# Substitutions in a nanobody against a probable Fe(2+)-trafficking protein

The target was a bacterial protein, a probable Fe(2+)-trafficking protein: MARMVFCQVLKREAPALEEAPYPGELGQRIIDNVSAEGWKQWLERLTTIINENRLSTADPGSLELIEKHMIGFLFDEGDYGGLPSGFVPQGQKK

The starting binder was a nanobody (VHH): QVQLVESGGGLVQAGGSLRLSCAASGSISGIISEGWYRQAPGKQRELVAAILFRAVIEYADSVKGRFTLSRDNAKNTVYLQMNSLKPEDTAVYYCNVLGYDDYWGQGTQVTVSS

A model of the two together, with the target as the first chain:
């Protein structure tokens, strides 16, 4: 039986994640505001970001970029938030 | 507080197999990545395999097709199946879990004889 949250990604109530998927205050914010389906959509976007930028989990810079994209995707905030419909690919960002 | 317990290392002939295990002694929430690094004497530690957000698996080019990373969610244990081992795979292998803190095992020796 899944707990429900109002998902910031889906903009509706949906089943919550079973545990925080990220450490710290950001992790708590995610579990309270992002559904399991919303998180899955982020992971799909993350796969694209990794492939397009050739990122590696062993590289601290890659992890930093991943976090910035995560915040933008999930919450529409930071360097990658506020993007309009028809999202501009990373290669054209300002 | 939390310890990573590694097992499965040892001495094996080239072409052989070993399976490494890494279990956490307690609960770790908010895991970003988990996997294995290795370090041979006089060389830099390098990534072998990692799983990001328990979903996206990365392998070093040198081990693709020979090594398989997996995890058992119920046991909170990560495995590295190492097949077709080569002498250049000889190293100390370290389990790593990145979350709020950066957790490392003490290392387990893998020695592949020619």

The site combined a largely hydrophobic helical surface, including target Trp39, Leu43, Leu46, Ile50 and Leu63, with loops spanning Glu19 to Pro23 and Leu55 to Ala58. Numbering runs sequentially along each chain, not by an antibody scheme, and substitutions always refer to the binder.

All structures and binding effects here were predicted rather than measured, and may be mistaken. Each step modified the running best, initially the starting nanobody, and was compared with it.

## Step 1: Gly30Leu, Ile31Leu, Phe53Ile

In CDR1, Gly30 grazed target Ala20 to Pro23 and Ile31 brushed Pro21. In CDR2, Phe53 packed against target Tyr22, Trp39, Leu43, Leu46 and Ile66. Predicted affinity was far lower, and no reliable binding arrangement emerged. Losing the broad aromatic ring was a plausible cause, although the substitutions acted together.

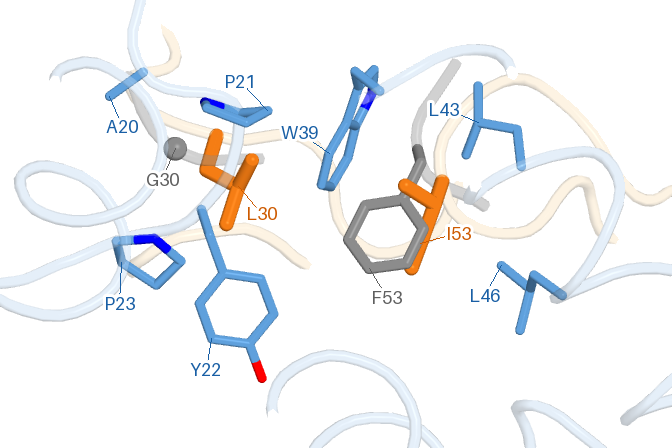
Phe53Ile and Gly30Leu near target Tyr22, Pro23 and Trp39, with old side chains gray, new ones orange and target residues blue. Only one of the repeated predictions is pictured each time, with dashes for its possible hydrogen bonds; the description keeps to bonds found in a majority of the models.

## Step 2: Gly30Ser, Phe53Tyr, Tyr100Ser

Gly30 skimmed the target's Ala20 loop, Phe53 lay in the hydrophobic patch, and CDR3's Tyr100 rested on target Pro23. The combination was predicted to be very damaging. Ser30 hydrogen-bonded to the Ala20 backbone and packed on Tyr22 and Pro23, but Tyr53 lost Ile66 and Ser100 scarcely reached Pro23. A hydroxyl may have been costly to bury in that patch.

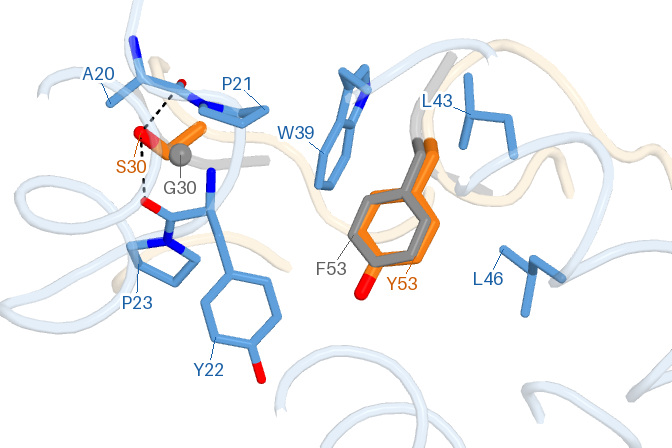
Phe53Tyr and Gly30Ser near target Ala20, Tyr22 and Trp39.

## Step 3: Ile31Glu, Ile32Val, Gly99Ser

Ile32 in CDR1 packed against target Tyr22 and Pro23, while Ile31 brushed Pro21 and CDR3's Gly99 brushed Pro23. Predicted affinity was lower. Each replacement kept its predecessor's contacts, so these did not explain the loss.

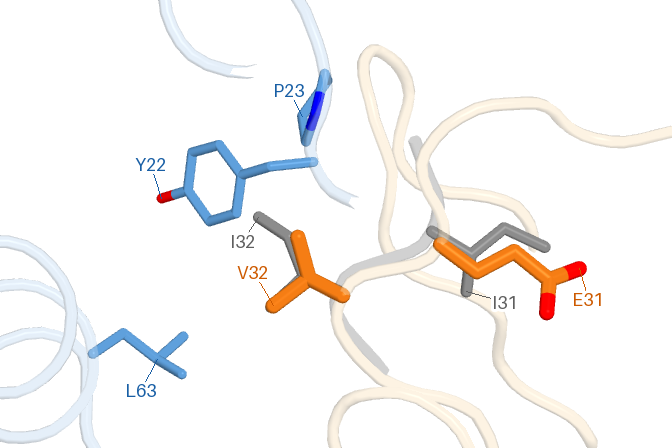
Ile32Val and Ile31Glu with target Tyr22, Pro23 and Leu63.

## Step 4: Ile32Thr, Leu98Ile, Gly99Ala

Ile32 covered target Tyr22 and Pro23; in CDR3, Leu98 just reached Leu63 and Gly99 just reached Pro23. The variant had much lower predicted affinity. Ile98 packed on Leu63, but Ala99 made no lasting contact and Thr32 only grazed its partners. Smaller, polar threonine may have covered those two rings poorly.

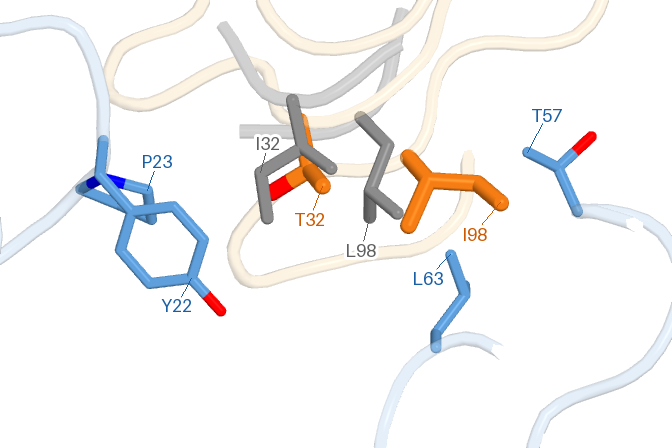
Ile32Thr and Leu98Ile near target Tyr22, Pro23 and Leu63.

## Step 5: Tyr100Asp

Tyr100 lay against target Pro23. Replacing it was predicted to be advantageous, and Asp100 entered the running best. Aspartate hardly touched Pro23, so the contacts offered no reason for the gain. The tyrosine's packing was apparently dispensable.

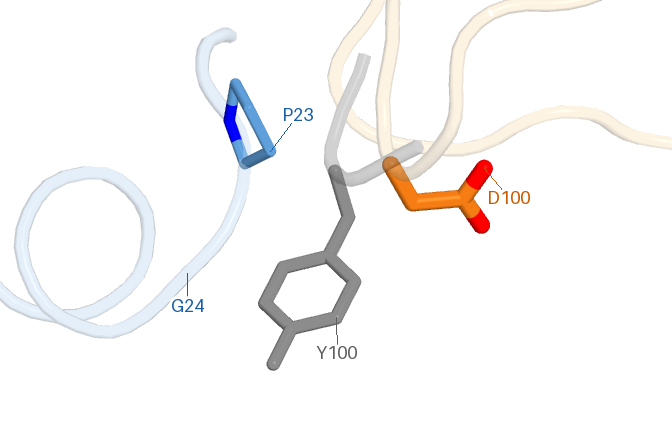
Tyr100Asp beside target Pro23 and Gly24.

## Step 6: Glu58Leu, Gly99Ile, Asp100Val

Glu58 in CDR2 hydrogen-bonded to target Ser56 and Thr57, including the Thr57 backbone; Gly99 and Asp100 grazed Pro23. Predicted affinity fell steeply. Leu58 packed on target Ile50 and Ala58, Val100 packed on Pro23, and Ile99 stayed marginal. Binder Phe53 and Val56 gained packing, but binder Tyr37 and Leu52 lost some, and the salt bridge from binder Arg54 to target Glu19 broke. Leucine's side chain cannot hydrogen-bond, so losing that anchor may have shifted the interface.

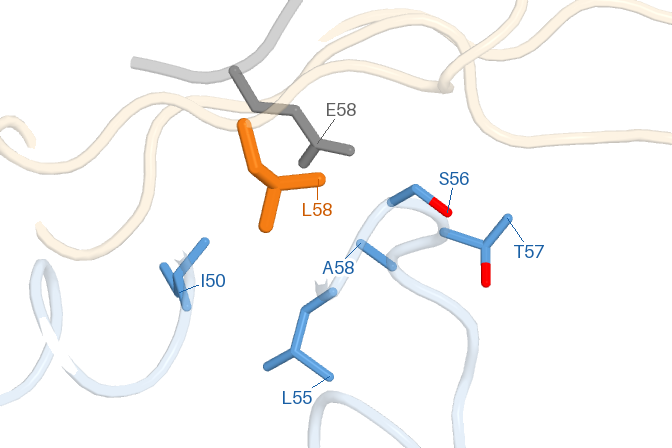
Glu58Leu near target Ile50, Ser56, Thr57 and Ala58.

## Step 7: Ser29Phe

Ser29 in CDR1 had no lasting contact with the target. Phenylalanine was predicted to be tolerated, leaving the running best unchanged. It made no steady contact either, which probably explained why the extra bulk mattered so little.

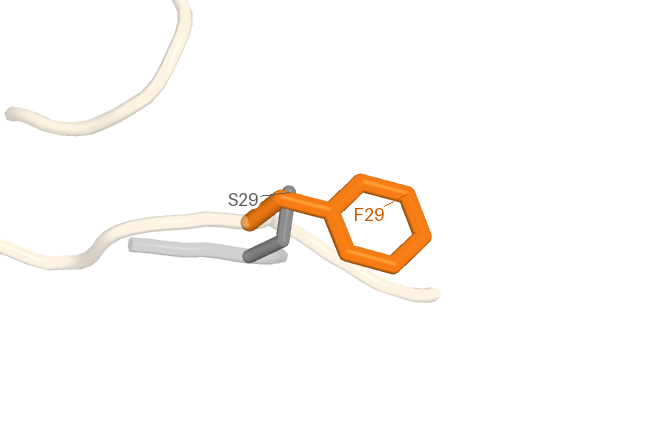
Ser29Phe, with no target residue close enough to draw.

## Step 8: Gly30Val, Leu52Tyr, Val56Trp

Gly30 bordered the target's Ala20 loop. In CDR2, Leu52 packed on target Leu46 and Thr57, and Val56 lightly touched Leu43, Leu46, Thr47 and Ile50. These substitutions were predicted to be severely damaging, with no dependable placement of the binder. All three added bulk, so crowding was a possible cause.

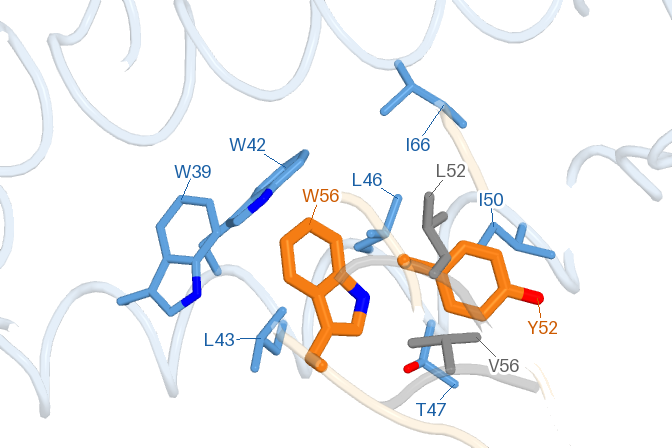
Leu52Tyr and Val56Trp near target Leu43, Leu46 and Ile50.

## Step 9: Phe53Val

In the running best, Phe53 packed against target Tyr22, Trp39, Leu43 and Leu46. With valine, predicted affinity was lower. Val53 kept the first three partners but lost Leu46, and new packing of binder Ala55 on Leu43 did not compensate. A short, branched side chain probably could not span the patch as the ring had.

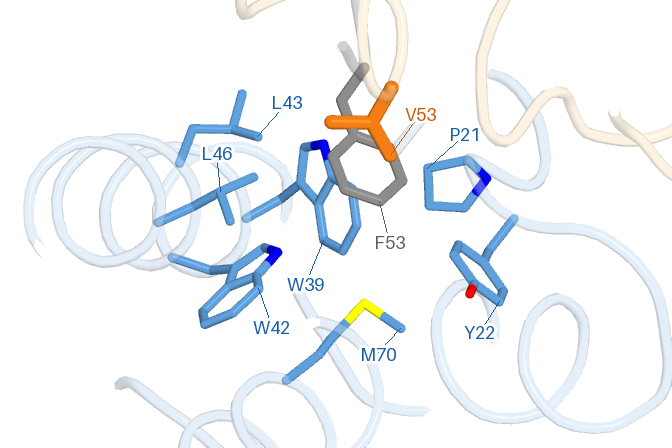
Phe53Val among target Tyr22, Trp39, Leu43 and Leu46.

## Step 10: Ser29Phe, Val56Ile, Leu98Lys

Ser29 had no steady partner, Val56 skimmed the target helix from Leu43 to Ile50, and Leu98 brushed target Leu63. Predicted affinity was higher, and all three substitutions joined Asp100 in the running best. Ile56, one carbon larger, packed on Leu46 and Ile50. Lys98 packed on Leu63, presumably through its hydrocarbon stem, while Phe29 still made no steady contact. Since Ser29Phe alone had been neutral, the gain likely came from position 56, position 98 or both.

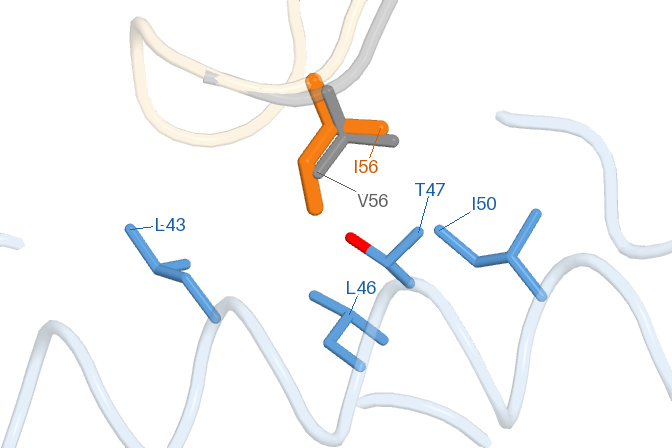
Val56Ile beside target Leu43, Leu46, Thr47 and Ile50.

## Step 11: Arg54Lys

Arg54 in CDR2 formed a salt bridge with target Glu19. Predicted affinity was essentially unchanged, and arginine stayed. Lys54 preserved the bridge, suggesting that either long, positively charged side chain could serve.

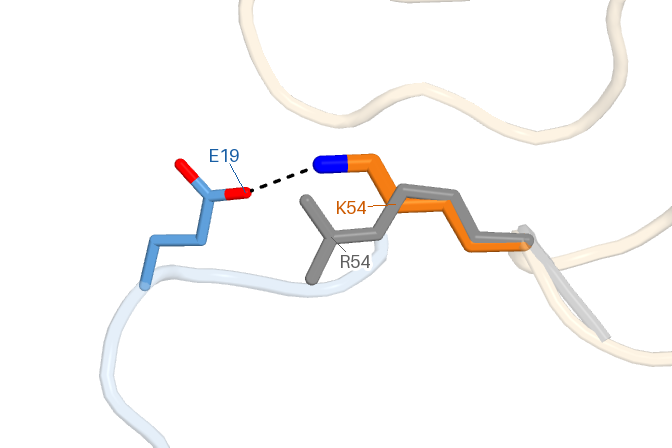
Arg54Lys with target Glu19.

## Step 12: Ile28Thr

Ile28 in CDR1 made no persistent target contact. The substitution was predicted to be tolerated but was not carried forward. Thr28 also stayed clear, so its polarity probably had little bearing on the interface.

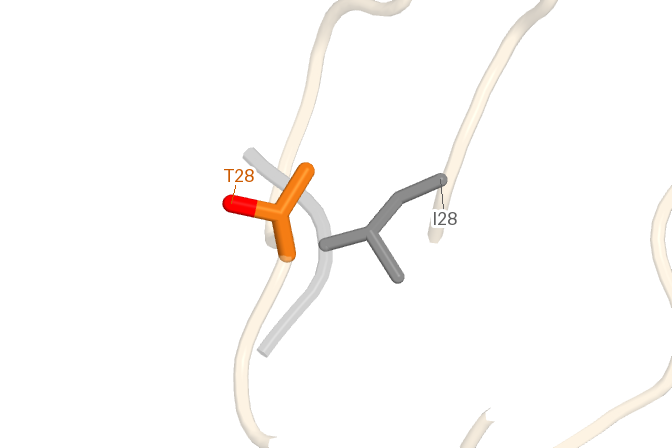
Ile28Thr, with no target residue near enough to show.

## Step 13: Ile32Val, Leu52His, Asp100Asn

Ile32 rested on target Tyr22 and Pro23, Leu52 packed on Thr57, and Asp100 grazed Pro23. Predicted affinity dropped sharply, and the binder's position became uncertain. Polar histidine may have suited leucine's packing role badly, but the loss of aspartate's charge could also have contributed.

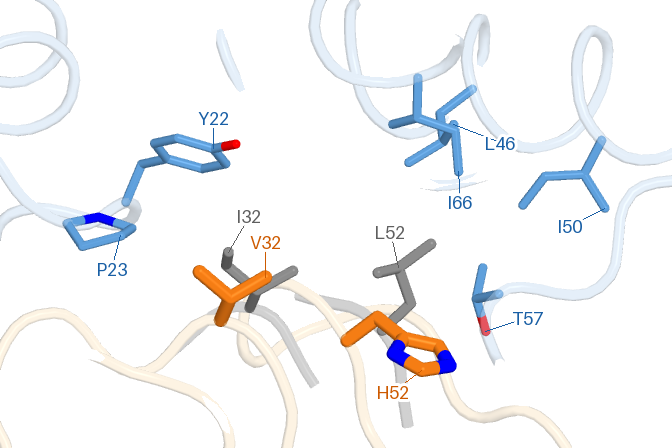
Ile32Val and Leu52His near target Tyr22, Pro23 and Thr57.

## Step 14: Ile32Asn, Phe53Trp, Glu58Asp

Ile32 lay on target Tyr22 and Pro23, Phe53 occupied the patch around Trp39, and Glu58 hydrogen-bonded to Ser56 and Thr57. Changing them together was predicted to be highly damaging. Trp53 moved to target Ile50, Ser62, Leu63 and Ile66, and Asn32 only brushed Thr57 and Leu63. Asp58 held no steady contact, and the Glu19 salt bridge disappeared. The larger ring, the shorter acid or the polar amide could each have displaced the binder.

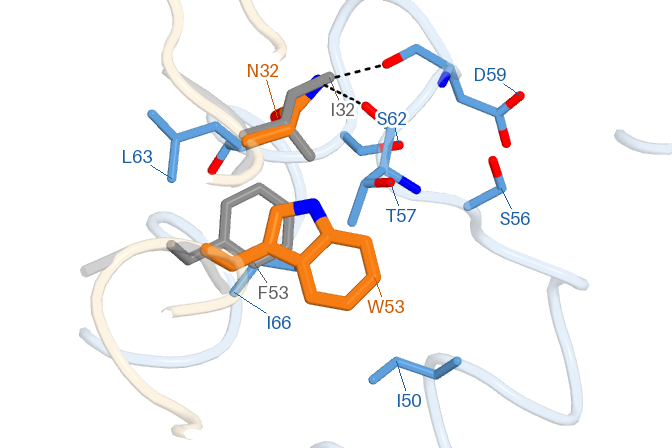
Phe53Trp and Ile32Asn near target Ile50, Thr57, Leu63 and Ile66, with the old binder laid onto the new pose.

## Step 15: Ile32Val

Ile32 packed on target Tyr22 and Pro23. Valine alone was predicted to be tolerated, and the running best kept isoleucine. Val32 retained both partners, so a slightly smaller hydrophobic group seemed sufficient. This pointed to the accompanying substitutions as the likelier problems in steps 3 and 13.

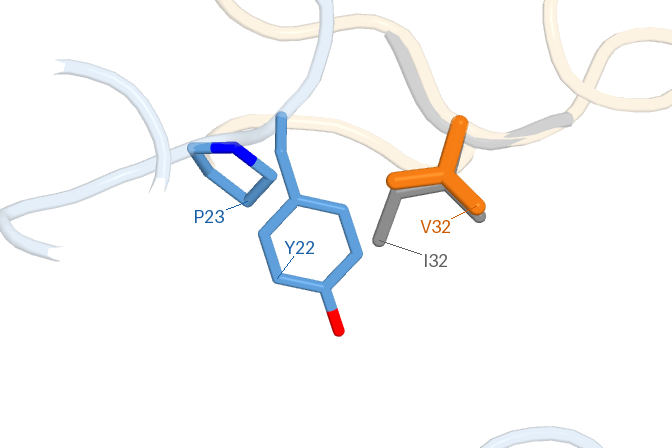
Ile32Val against target Tyr22 and Pro23.

## Step 16: Gly30Leu, Ile32Phe, Asp100Trp

Gly30 and Asp100 lightly touched the target loop carrying Pro23, while Ile32 packed against it. Much lower predicted affinity followed. Leu30 now packed on Tyr22 and Pro23, Phe32 on Tyr22 and Leu63, and Trp100 found no steady partner. The added CDR1 bulk may have forced a poorer fit despite the new packing.

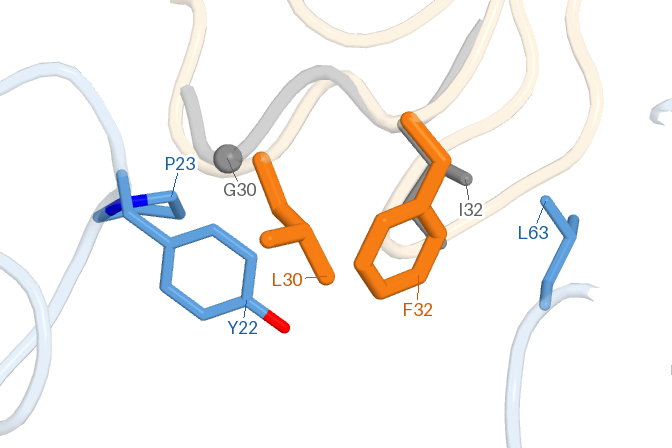
Gly30Leu and Ile32Phe near target Tyr22, Pro23 and Leu63, with the old binder laid onto the new pose.

## Step 17: Gly30Glu, Leu52Gly, Gly99Thr

Both glycines grazed the target around Pro23, and Leu52 packed on Thr57. The set was predicted to be very damaging and yielded no trustworthy complex. Removing leucine may have left a cavity, while replacing the glycines may have crowded or strained their loops.

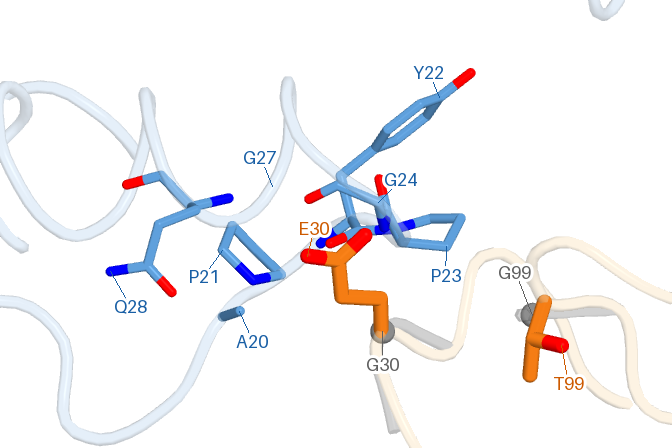
Gly30Glu and Gly99Thr near target Ala20 to Gly24, with the variant laid onto the earlier design's pose.

## Step 18: Ile32Leu, Phe53Gly, Arg54Leu

Ile32 and Phe53 shared target Tyr22, Phe53 also met the helical patch, and Arg54 paired with Glu19. Predicted affinity was far lower, and the binder could not be placed reliably. Removing both the ring and the positive charge probably cost too much, though their shares could not be separated.

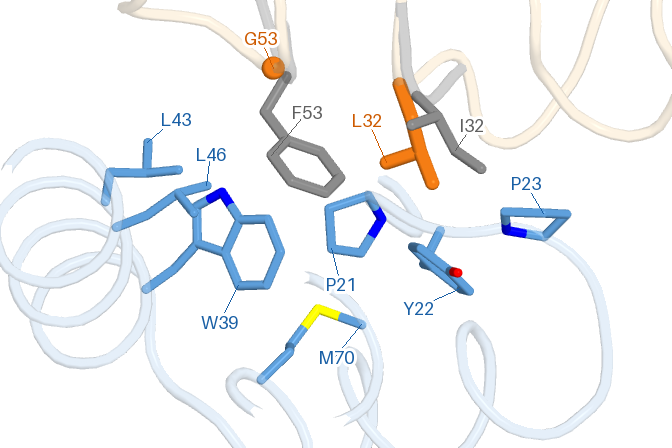
Phe53Gly and Ile32Leu near target Tyr22, Pro23 and Trp39, with the variant laid onto the earlier design's pose.

## Step 19: Phe53Ile

Phe53 bridged target Tyr22 and the helical residues Trp39, Leu43 and Leu46. Isoleucine alone was predicted to be severely damaging. Ile53 kept the helical partners but lost Tyr22, while binder Ala55 gained packing on Leu43. The smaller valine had done less harm in an earlier running best, so shape, and perhaps contact with Tyr22, seemed to matter beyond size.

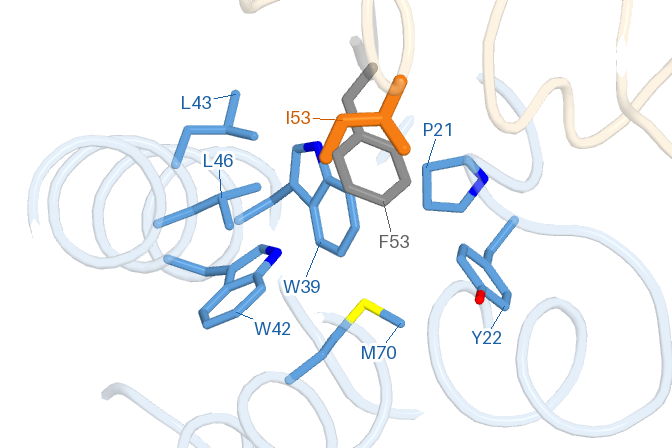
Phe53Ile among target Tyr22, Trp39, Leu43 and Leu46.

## What the target wanted from a binder

The best design overall came from step 10 and carried Ser29Phe, Val56Ile, Leu98Lys and Tyr100Asp: QVQLVESGGGLVQAGGSLRLSCAASGSIFGIISEGWYRQAPGKQRELVAAILFRAIIEYADSVKGRFTLSRDNAKNTVYLQMNSLKPEDTAVYYCNVKGDDDYWGQGTQVTVSS

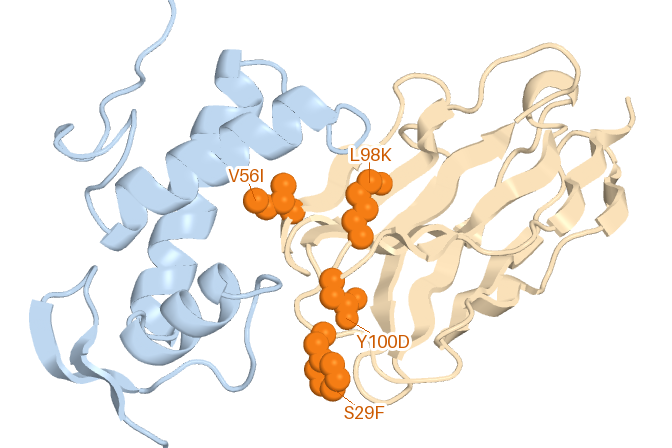
The whole final complex, with the target pale blue, the binder pale orange and side chains that differ from the start as orange spheres.

This design's interface was confidently modelled, and its predicted affinity was far higher than the starting nanobody's.

The predictions favored phenylalanine at binder position 53, spanning target Tyr22, Trp39, Leu43 and Leu46. Around it they favored medium-sized hydrophobic side chains: isoleucine or valine at 32 on Tyr22 and Pro23, leucine at 52 on Thr57, and isoleucine at 56 on Leu46 and Ile50. Binder Lys98, adopted together with Ile56, covered target Leu63. Framework Tyr37 and Leu47 packed on target Ala58 and were never varied.

The favored polar partners were arginine or lysine at binder position 54 for target Glu19, and glutamate at 58 for target Ser56 and Thr57. Aspartate was preferred to tyrosine at binder position 100 despite little contact, and positions 28 and 29 accepted the substitutions tried.

The clearest thing to avoid was exchanging Phe53 for valine or isoleucine. Predicted affinity also fell whenever binder Gly30, Gly99, Leu52 or Glu58 was replaced, or position 32 became polar or aromatic, although those warnings rested entirely on combined substitutions.